Mutations in a nanobody designed against LolA

The site on the outer membrane lipoprotein carrier protein LolA from Flavobacteriales posed a problem of mixed chemistry. Aromatic and aliphatic side chains on its helices and strands lay beside loops bearing lysines and aspartates, so a binder had to cover nonpolar surface while accommodating nearby charges. All structures and binding effects described here were model predictions, and experiments might show otherwise.

Target sequence: MKLKFAIFFLLLFVKSFSQNFEGEIVYKNVCKSNKPDWKIEYCQLITDSIQNFYYKNGSYKYSHPKNENWTIFKQKENKIYTKTKKGKIFWKYTNSYNDSIVNVTINKKVLNILGYDCDELILETISGIQKYYYNSKLSINPELYKNHKYGNLYSITLITKSIPLKTIFIIESQGLVLESTAIKLDIDIIDKKIFLIPKNIEIEDGNF

Starting nanobody sequence: EVQLVESGGGLVQAGGSLRLSCVASGITFGDFPQAWYRQPPGNERDWVATIVEDKTFYADSVKGRFTVSRDNAKNTLYLQMNSLEPEDTATYYCWDMWSLIWGQGTLVTVSS

A model of the two together, with the target as the first chain:
Amino acid sequence: MKLKFAIFFLLLFVKSFSQNFEGEIVYKNVCKSNKPDWKIEYCQLITDSIQNFYYKNGSYKYSHPKNENWTIFKQKENKIYTKTKKGKIFWKYTNSYNDSIVNVTINKKVLNILGYDCDELILETISGIQKYYYNSKLSINPELYKNHKYGNLYSITLITKSIPLKTIFIIESQGLVLESTAIKLDIDIIDKKIFLIPKNIEIEDGNF
Amino acid sequence: EVQLVESGGGLVQAGGSLRLSCVASGITFGDFPQAWYRQPPGNERDWVATIVEDKTFYADSVKGRFTVSRDNAKNTLYLQMNSLEPEDTATYYCWDMWSLIWGQGTLVTVSS
């Protein structure tokens, strides 16, 4: 009886340990260049230096800290919505992407971010090199992304099974390196209202 | 389906000019960066020019010779190529940052 009771508690503990990440991350974004000074102006046009990231059950939001521009993925709809700095909202399905993966490399425990030892995923694609730094503490269910081909997200999440703490995009043809590094992590319940799309703004269809 | 269709490639003598066009369907140009890339025979795809908002950016190898522009009413991206050199021989590709989609390419051959 006592031994059976101890085995039962162990099984319950194992199941509760598999809970997926929900929470908020603050990313610091840096655009680096080995080319002349025009890259600074270009970087300022295409990147926000700080982004707030929210995650719940496969839905995610990246936003400017003042919420002036943002991108929301609604998992149940399989749609990305983007609000630009000019105030327009565009949407698309995520079920297609044309930046084929050429090579995959995985390196264990290469970097520590916010106290987490991270593995490194390196994707070589037609457009460049993408690096993802991840730890299973921020685990996610990859099956929520089986129809999310945009940005190779399904392929990436099948391997990492987690939200990255750092991402590096190397665009060799432009001499640009885009880096995104987690500087704050809050594991907490996310209000699903964060993912609501305003209905009083003109929404443009970016799909066919 | 988002599509980008390049045209205007062909054979031209060194010192000549060509104008490439990229017509988009399924998206609206003007709110996201668009770019031209080129892939020389047997080489990797190289960045040529980008337009973002009202600003243009160029690779050093084409600066002063090439001009990128956009006609939002026609949903068309252009590349005006002047003073062409044999080194400009490549397949030229249109790229859109919103869709992350490439066009099929248009071949430019510059003979000496």

Residues were numbered sequentially along each chain, without an antibody numbering scheme. Each round mutated the best nanobody so far, termed the reference, and was compared with it. The starting design was the first reference.

Round 1. The V52L mutation was predicted to compromise affinity for the target. Val52, in CDR2, had rested against the target's helical residues Tyr42 and Leu45, whereas the leucine variant could not be placed reliably. Leucine is equally nonpolar but reaches farther and may have crowded the helix, although no dependable contacts were available to confirm this. Valine was retained.

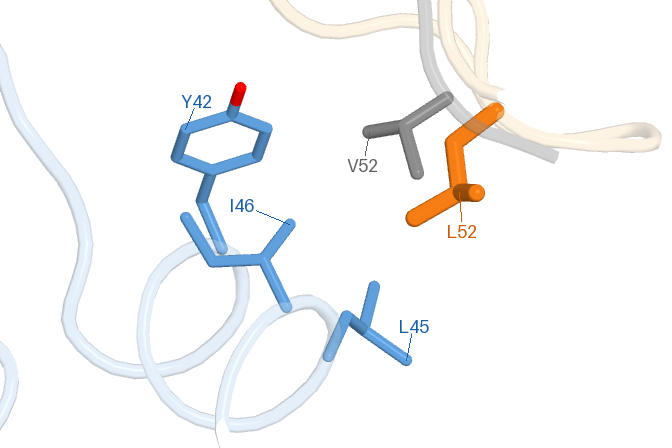
V52L beside target Tyr42, Leu45 and Ile46, with the old side chain gray, the new one orange and target residues blue. Here and below, any dashes link polar atoms that lie close in one sampled model; the text goes by what most predictions agree on, which may be fewer bonds.

Round 2. With F32Y in place, binding was expected to be poorer. Phe32, in CDR1, had lain against Thr82, Thr84 and Phe90 on the target's strands, and the tyrosine variant yielded no trustworthy binding arrangement. The added hydroxyl may have lacked room or a hydrogen-bonding partner there. The reference stood.

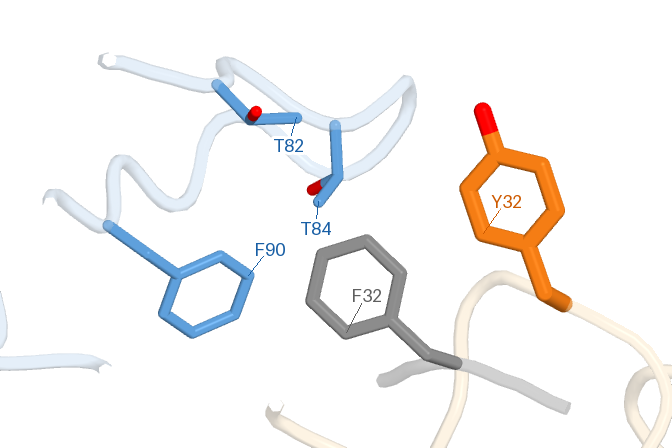
F32Y with target Thr82, Thr84 and Phe90.

Round 3. For variant F57V, predicted affinity was higher than for the reference. In CDR2, Phe57 had contacted target Trp38, Glu41, Tyr42 and Leu45; valine exchanged Trp38 for Lys39 and kept the others. The nanobody shifted, bringing its Ile27 onto target Phe208 and its Pro33 onto target Ile46, while its salt bridges to target Lys88 and Glu41 broke. The smaller side chain probably allowed a better overall seating against the helix. F57V was carried forward.

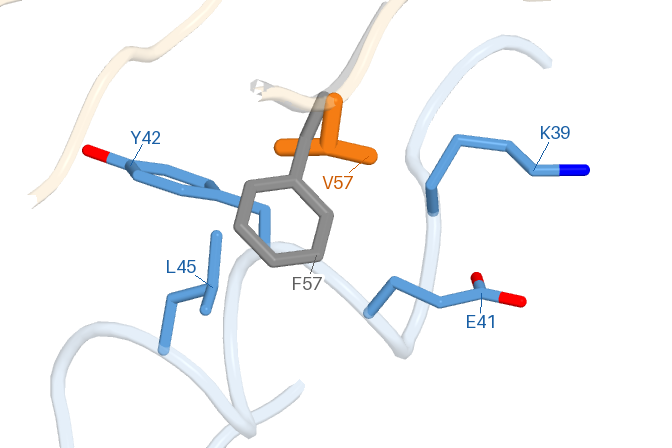
F57V with target Lys39, Glu41, Tyr42 and Leu45, the old binder superimposed on the new pose.

Round 4. The computed outcome of V57T for engagement of the target was a large loss. Valine's contacts with target Lys39, Glu41, Tyr42 and Leu45 gave way to an uncertain placement of the nanobody. Threonine has nearly the same shape but replaces a methyl with a hydroxyl, which suggested that this position needed nonpolar character as well as small size. Val57 stayed.

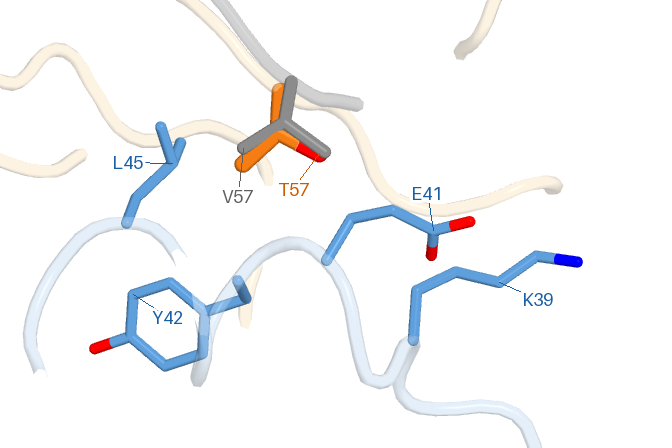
V57T with target Lys39, Glu41, Tyr42 and Leu45.

Round 5. The S99R mutation lowered modelled affinity. Ser99, in CDR3, had touched the target's terminal Phe208, whereas arginine hydrogen-bonded to the backbone of target Gly206. Binder Asp31 regained its salt bridge to target Lys88, but binder Phe32 left target Thr82 and Thr84. The new polar contacts apparently did not repay the lost packing, and serine was kept.

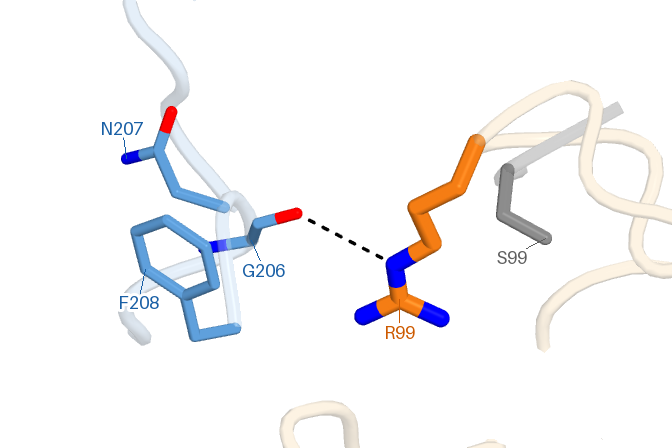
S99R with target Gly206, Asn207 and Phe208.

Round 6. Once A59Y was made, binding was predicted to be poorer. Both alanine and tyrosine at this CDR2 position contacted target Asp37, so the ring found no new partner. Meanwhile, binder Glu44 lost its salt bridge to target Lys35, and binder Asp60 lost a backbone hydrogen bond to Asp37. The added bulk may have displaced this target loop. The mutation was discarded.

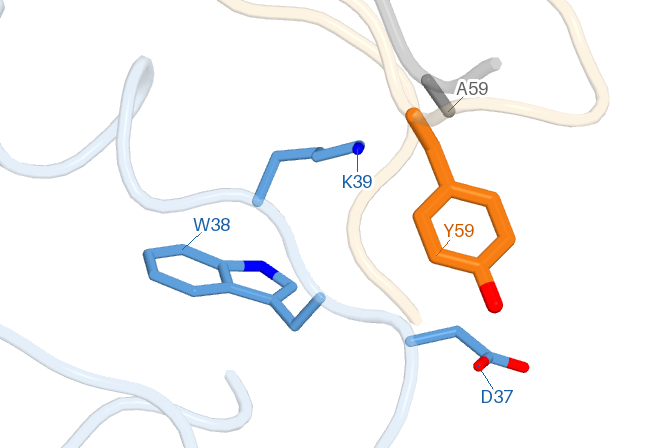
A59Y with target Asp37, Trp38 and Lys39.

Round 7. Variant V57I had lower predicted affinity than the reference. Isoleucine met the same target residues as valine, namely Lys39, Glu41, Tyr42 and Leu45, so the contacts did not explain the decline. Together with the phenylalanine result, it suggested little tolerance for anything larger than valine, which remained in place.

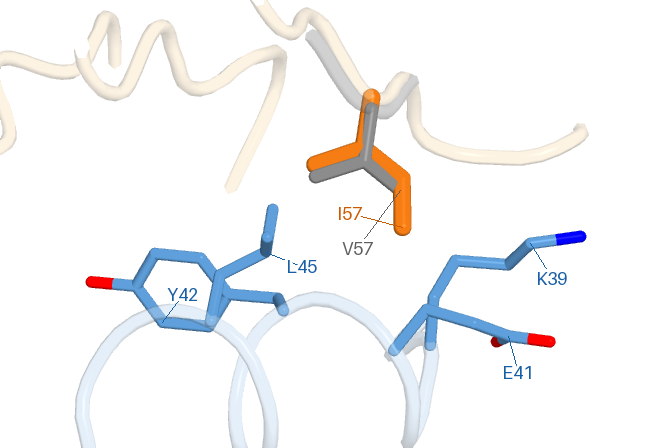
V57I with target Lys39, Glu41, Tyr42 and Leu45.

Round 8. G26A left computed engagement of the target about unchanged. Glycine and alanine at this CDR1 position both only grazed target Asn207 and Phe208, and a distant contact between binder Asp60 and target Lys39 lapsed. A methyl group at the rim of the interface seemed to matter little, and the reference kept Gly26.

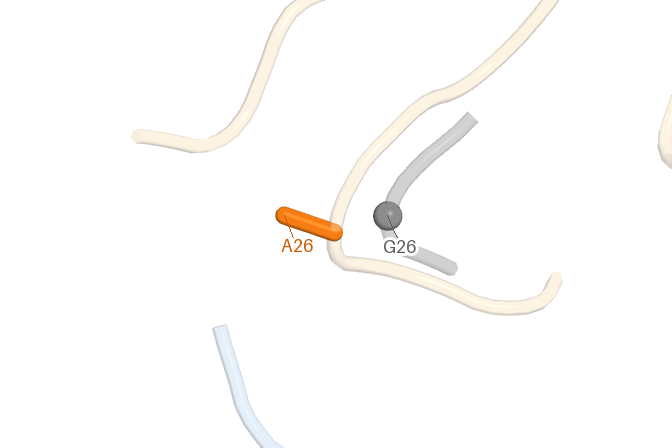
G26A, with no target residue near enough to be drawn.

Round 9. The D31W mutation was predicted to boost affinity. Asp31, in CDR1, had touched target Thr84 and Lys86 without a salt bridge. Tryptophan instead lay on target Thr82, Phe90 and Lys92, where its broad ring could plausibly cover an aromatic face and the aliphatic stem of a lysine. The backbone of binder Gly26 gained hydrogen bonds to target Lys92 and Phe208, and that of binder Ile27 to target Asn207, although some neighboring packing was lost. D31W joined F57V in the reference.

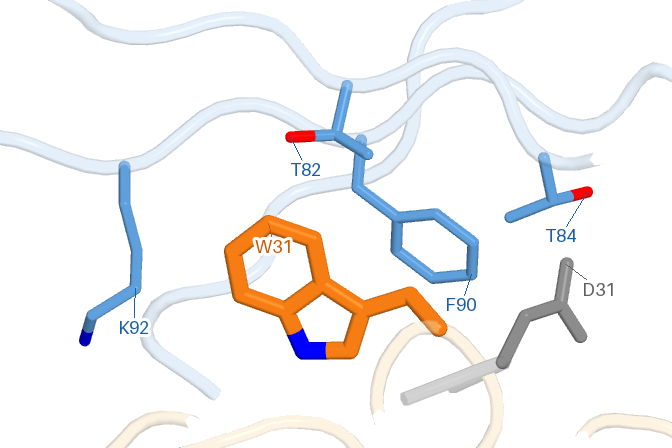
D31W with target Thr82, Thr84, Phe90 and Lys92, the old binder superimposed on the new pose.

Round 10. With P33E introduced, binding was expected to be poorer. Glutamate preserved this CDR1 position's contact with target Ile46, but set a charge against a nonpolar side chain. The hydrogen bonds from binder Gly26 to target Lys92 and from binder Ile27 to target Asn207 also disappeared, perhaps because proline had held the loop in shape. Pro33 was retained.

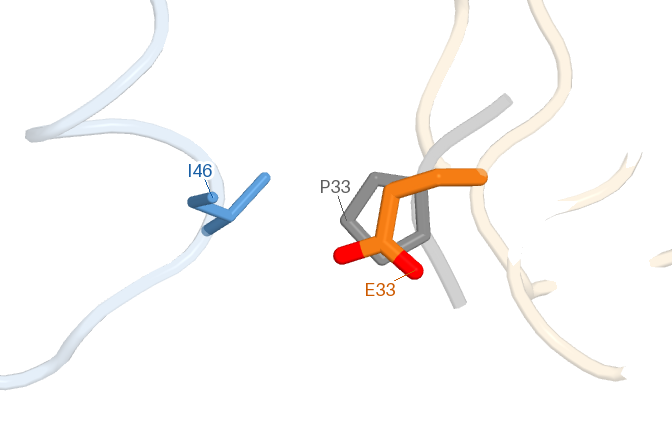
P33E with target Ile46.

Round 11. For variant T50P, modelled affinity was higher than for the reference. Thr50, in CDR2, had contacted target Tyr42, and proline extended this to Leu45, its nonpolar ring probably suiting the helix better than a hydroxyl did. Binder Tyr58 gained a backbone hydrogen bond to target Lys39. The apparent costs were that binder Val57 left Tyr42 and binder Lys63 approached the like-charged Lys39. T50P was carried forward.

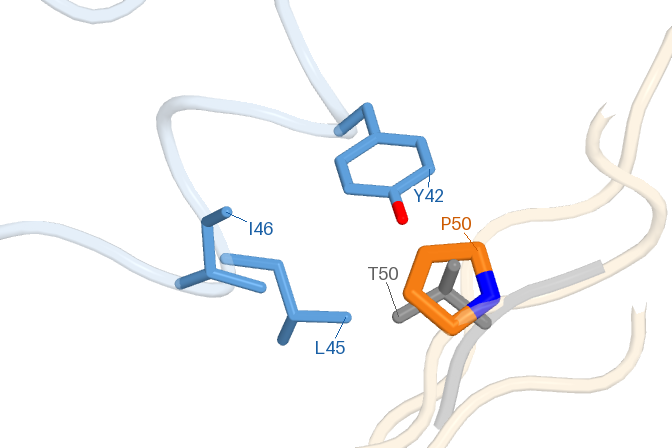
T50P with target Tyr42, Leu45 and Ile46.

Round 12. The predicted outcome of V57F for target engagement was a large loss. Valine had by then contacted target Glu41 and Leu45, and the restored phenylalanine added Trp38 and Tyr42. However, the nanobody moved, separating its Pro33 from target Ile46 and breaking the hydrogen bond from its Tyr37 to target Tyr42. As round 3 had suggested, the ring seemed to make local contacts at the expense of overall fit. Valine stayed.

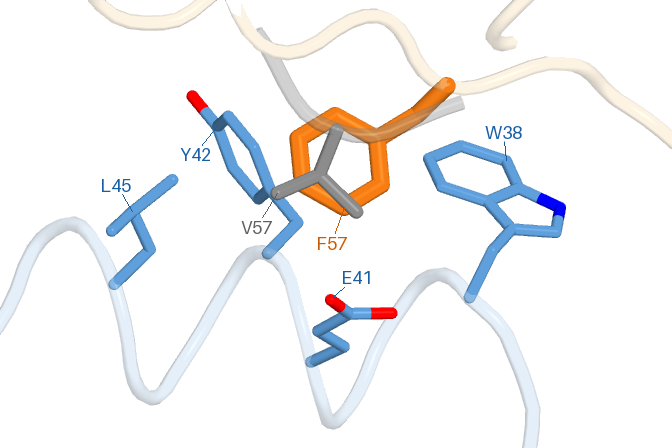
V57F with target Trp38, Glu41, Tyr42 and Leu45.

Round 13. The I27F mutation severely compromised computed affinity. Neither side chain at this CDR1 position did more than brush the target's C-terminal tail. The adjacent binder Thr28, however, lost its packing on target Phe90 and Gly206 and its hydrogen bond to the backbone of target Asp205. The ring probably acted indirectly by reshaping CDR1, and Ile27 was kept.

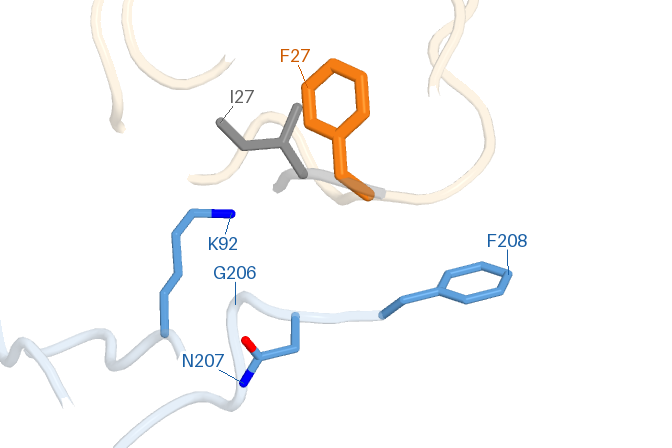
I27F with target Lys92, Gly206, Asn207 and Phe208.

Round 14. With L100Q in place, binding was predicted to be much poorer. Leu100, in CDR3, had nestled against target Asp99, Ser127 and Phe169, whereas glutamine only skimmed target Tyr97 and Tyr150. The nanobody shifted, and its Thr28 lost hydrogen bonds to target Asp205 and Gly206 while gaining one to Glu204. The polar amide was presumably a poor substitute for leucine against Phe169. The mutation was not adopted.

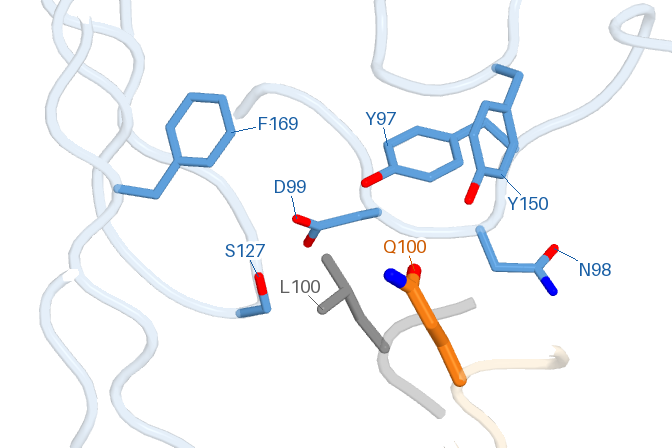
L100Q with target Tyr97, Asn98, Asp99, Ser127, Tyr150 and Phe169.

Round 15. Variant A59V had far lower predicted affinity than the reference. Ala59 no longer made a persistent target contact, and valine reached target Trp38. Across the interface, however, binder Trp31 moved off target Thr82 toward Thr84, Lys86 and Lys88, and binder Thr28 left target Phe90. As with tyrosine, extra bulk here appeared to disturb contacts elsewhere. Alanine was retained.

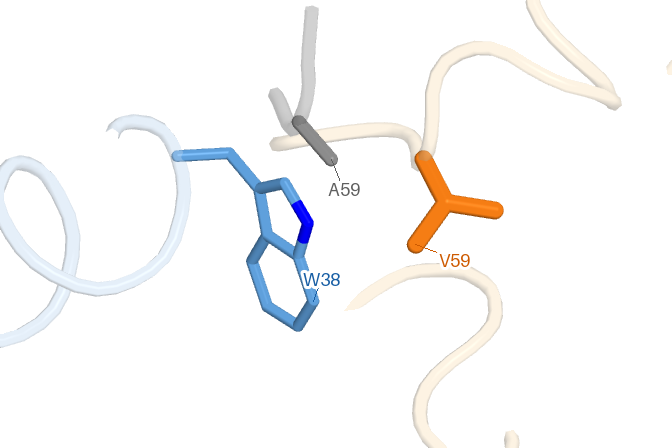
A59V with target Trp38.

The best design overall was D31W/T50P/F57V, obtained in round 11. Its interface was modelled with confidence, and it was predicted to bind far better than the starting nanobody.

Final nanobody sequence: EVQLVESGGGLVQAGGSLRLSCVASGITFGWFPQAWYRQPPGNERDWVAPIVEDKTVYADSVKGRFTVSRDNAKNTLYLQMNSLEPEDTATYYCWDMWSLIWGQGTLVTVSS

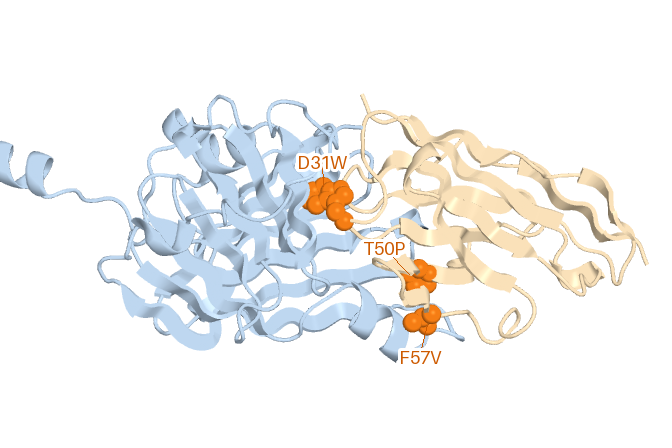
The final complex, with the target pale blue, the binder pale orange and side chains that differ from the start as orange spheres.

Against the target helix spanning Glu41 to Ile46, the predictions favored compact nonpolar binder residues: proline at 33 and 50, and valine at 52 and 57. On the target's strands, they favored tryptophan at binder position 31 over Thr82, Phe90 and Lys92, and leucine at 100 against Phe169. Binder Thr28 supplied hydrogen bonds to the backbone of the target's tail. Binder Tyr37, Trp47, Trp95, Trp98 and Trp102 added aromatic contacts, and binder Glu44, Asp54 and Asp60 paired with target Lys35, Lys86 and Lys39, respectively, although none of these binder positions was varied.

The predictions disfavored added bulk at binder positions 27, 52, 57 and 59, arginine at 99, and the polar replacements tried at 32, 33, 57 and 100. Overall, they favored close nonpolar packing that preserved the surrounding hydrogen bonds and salt bridges.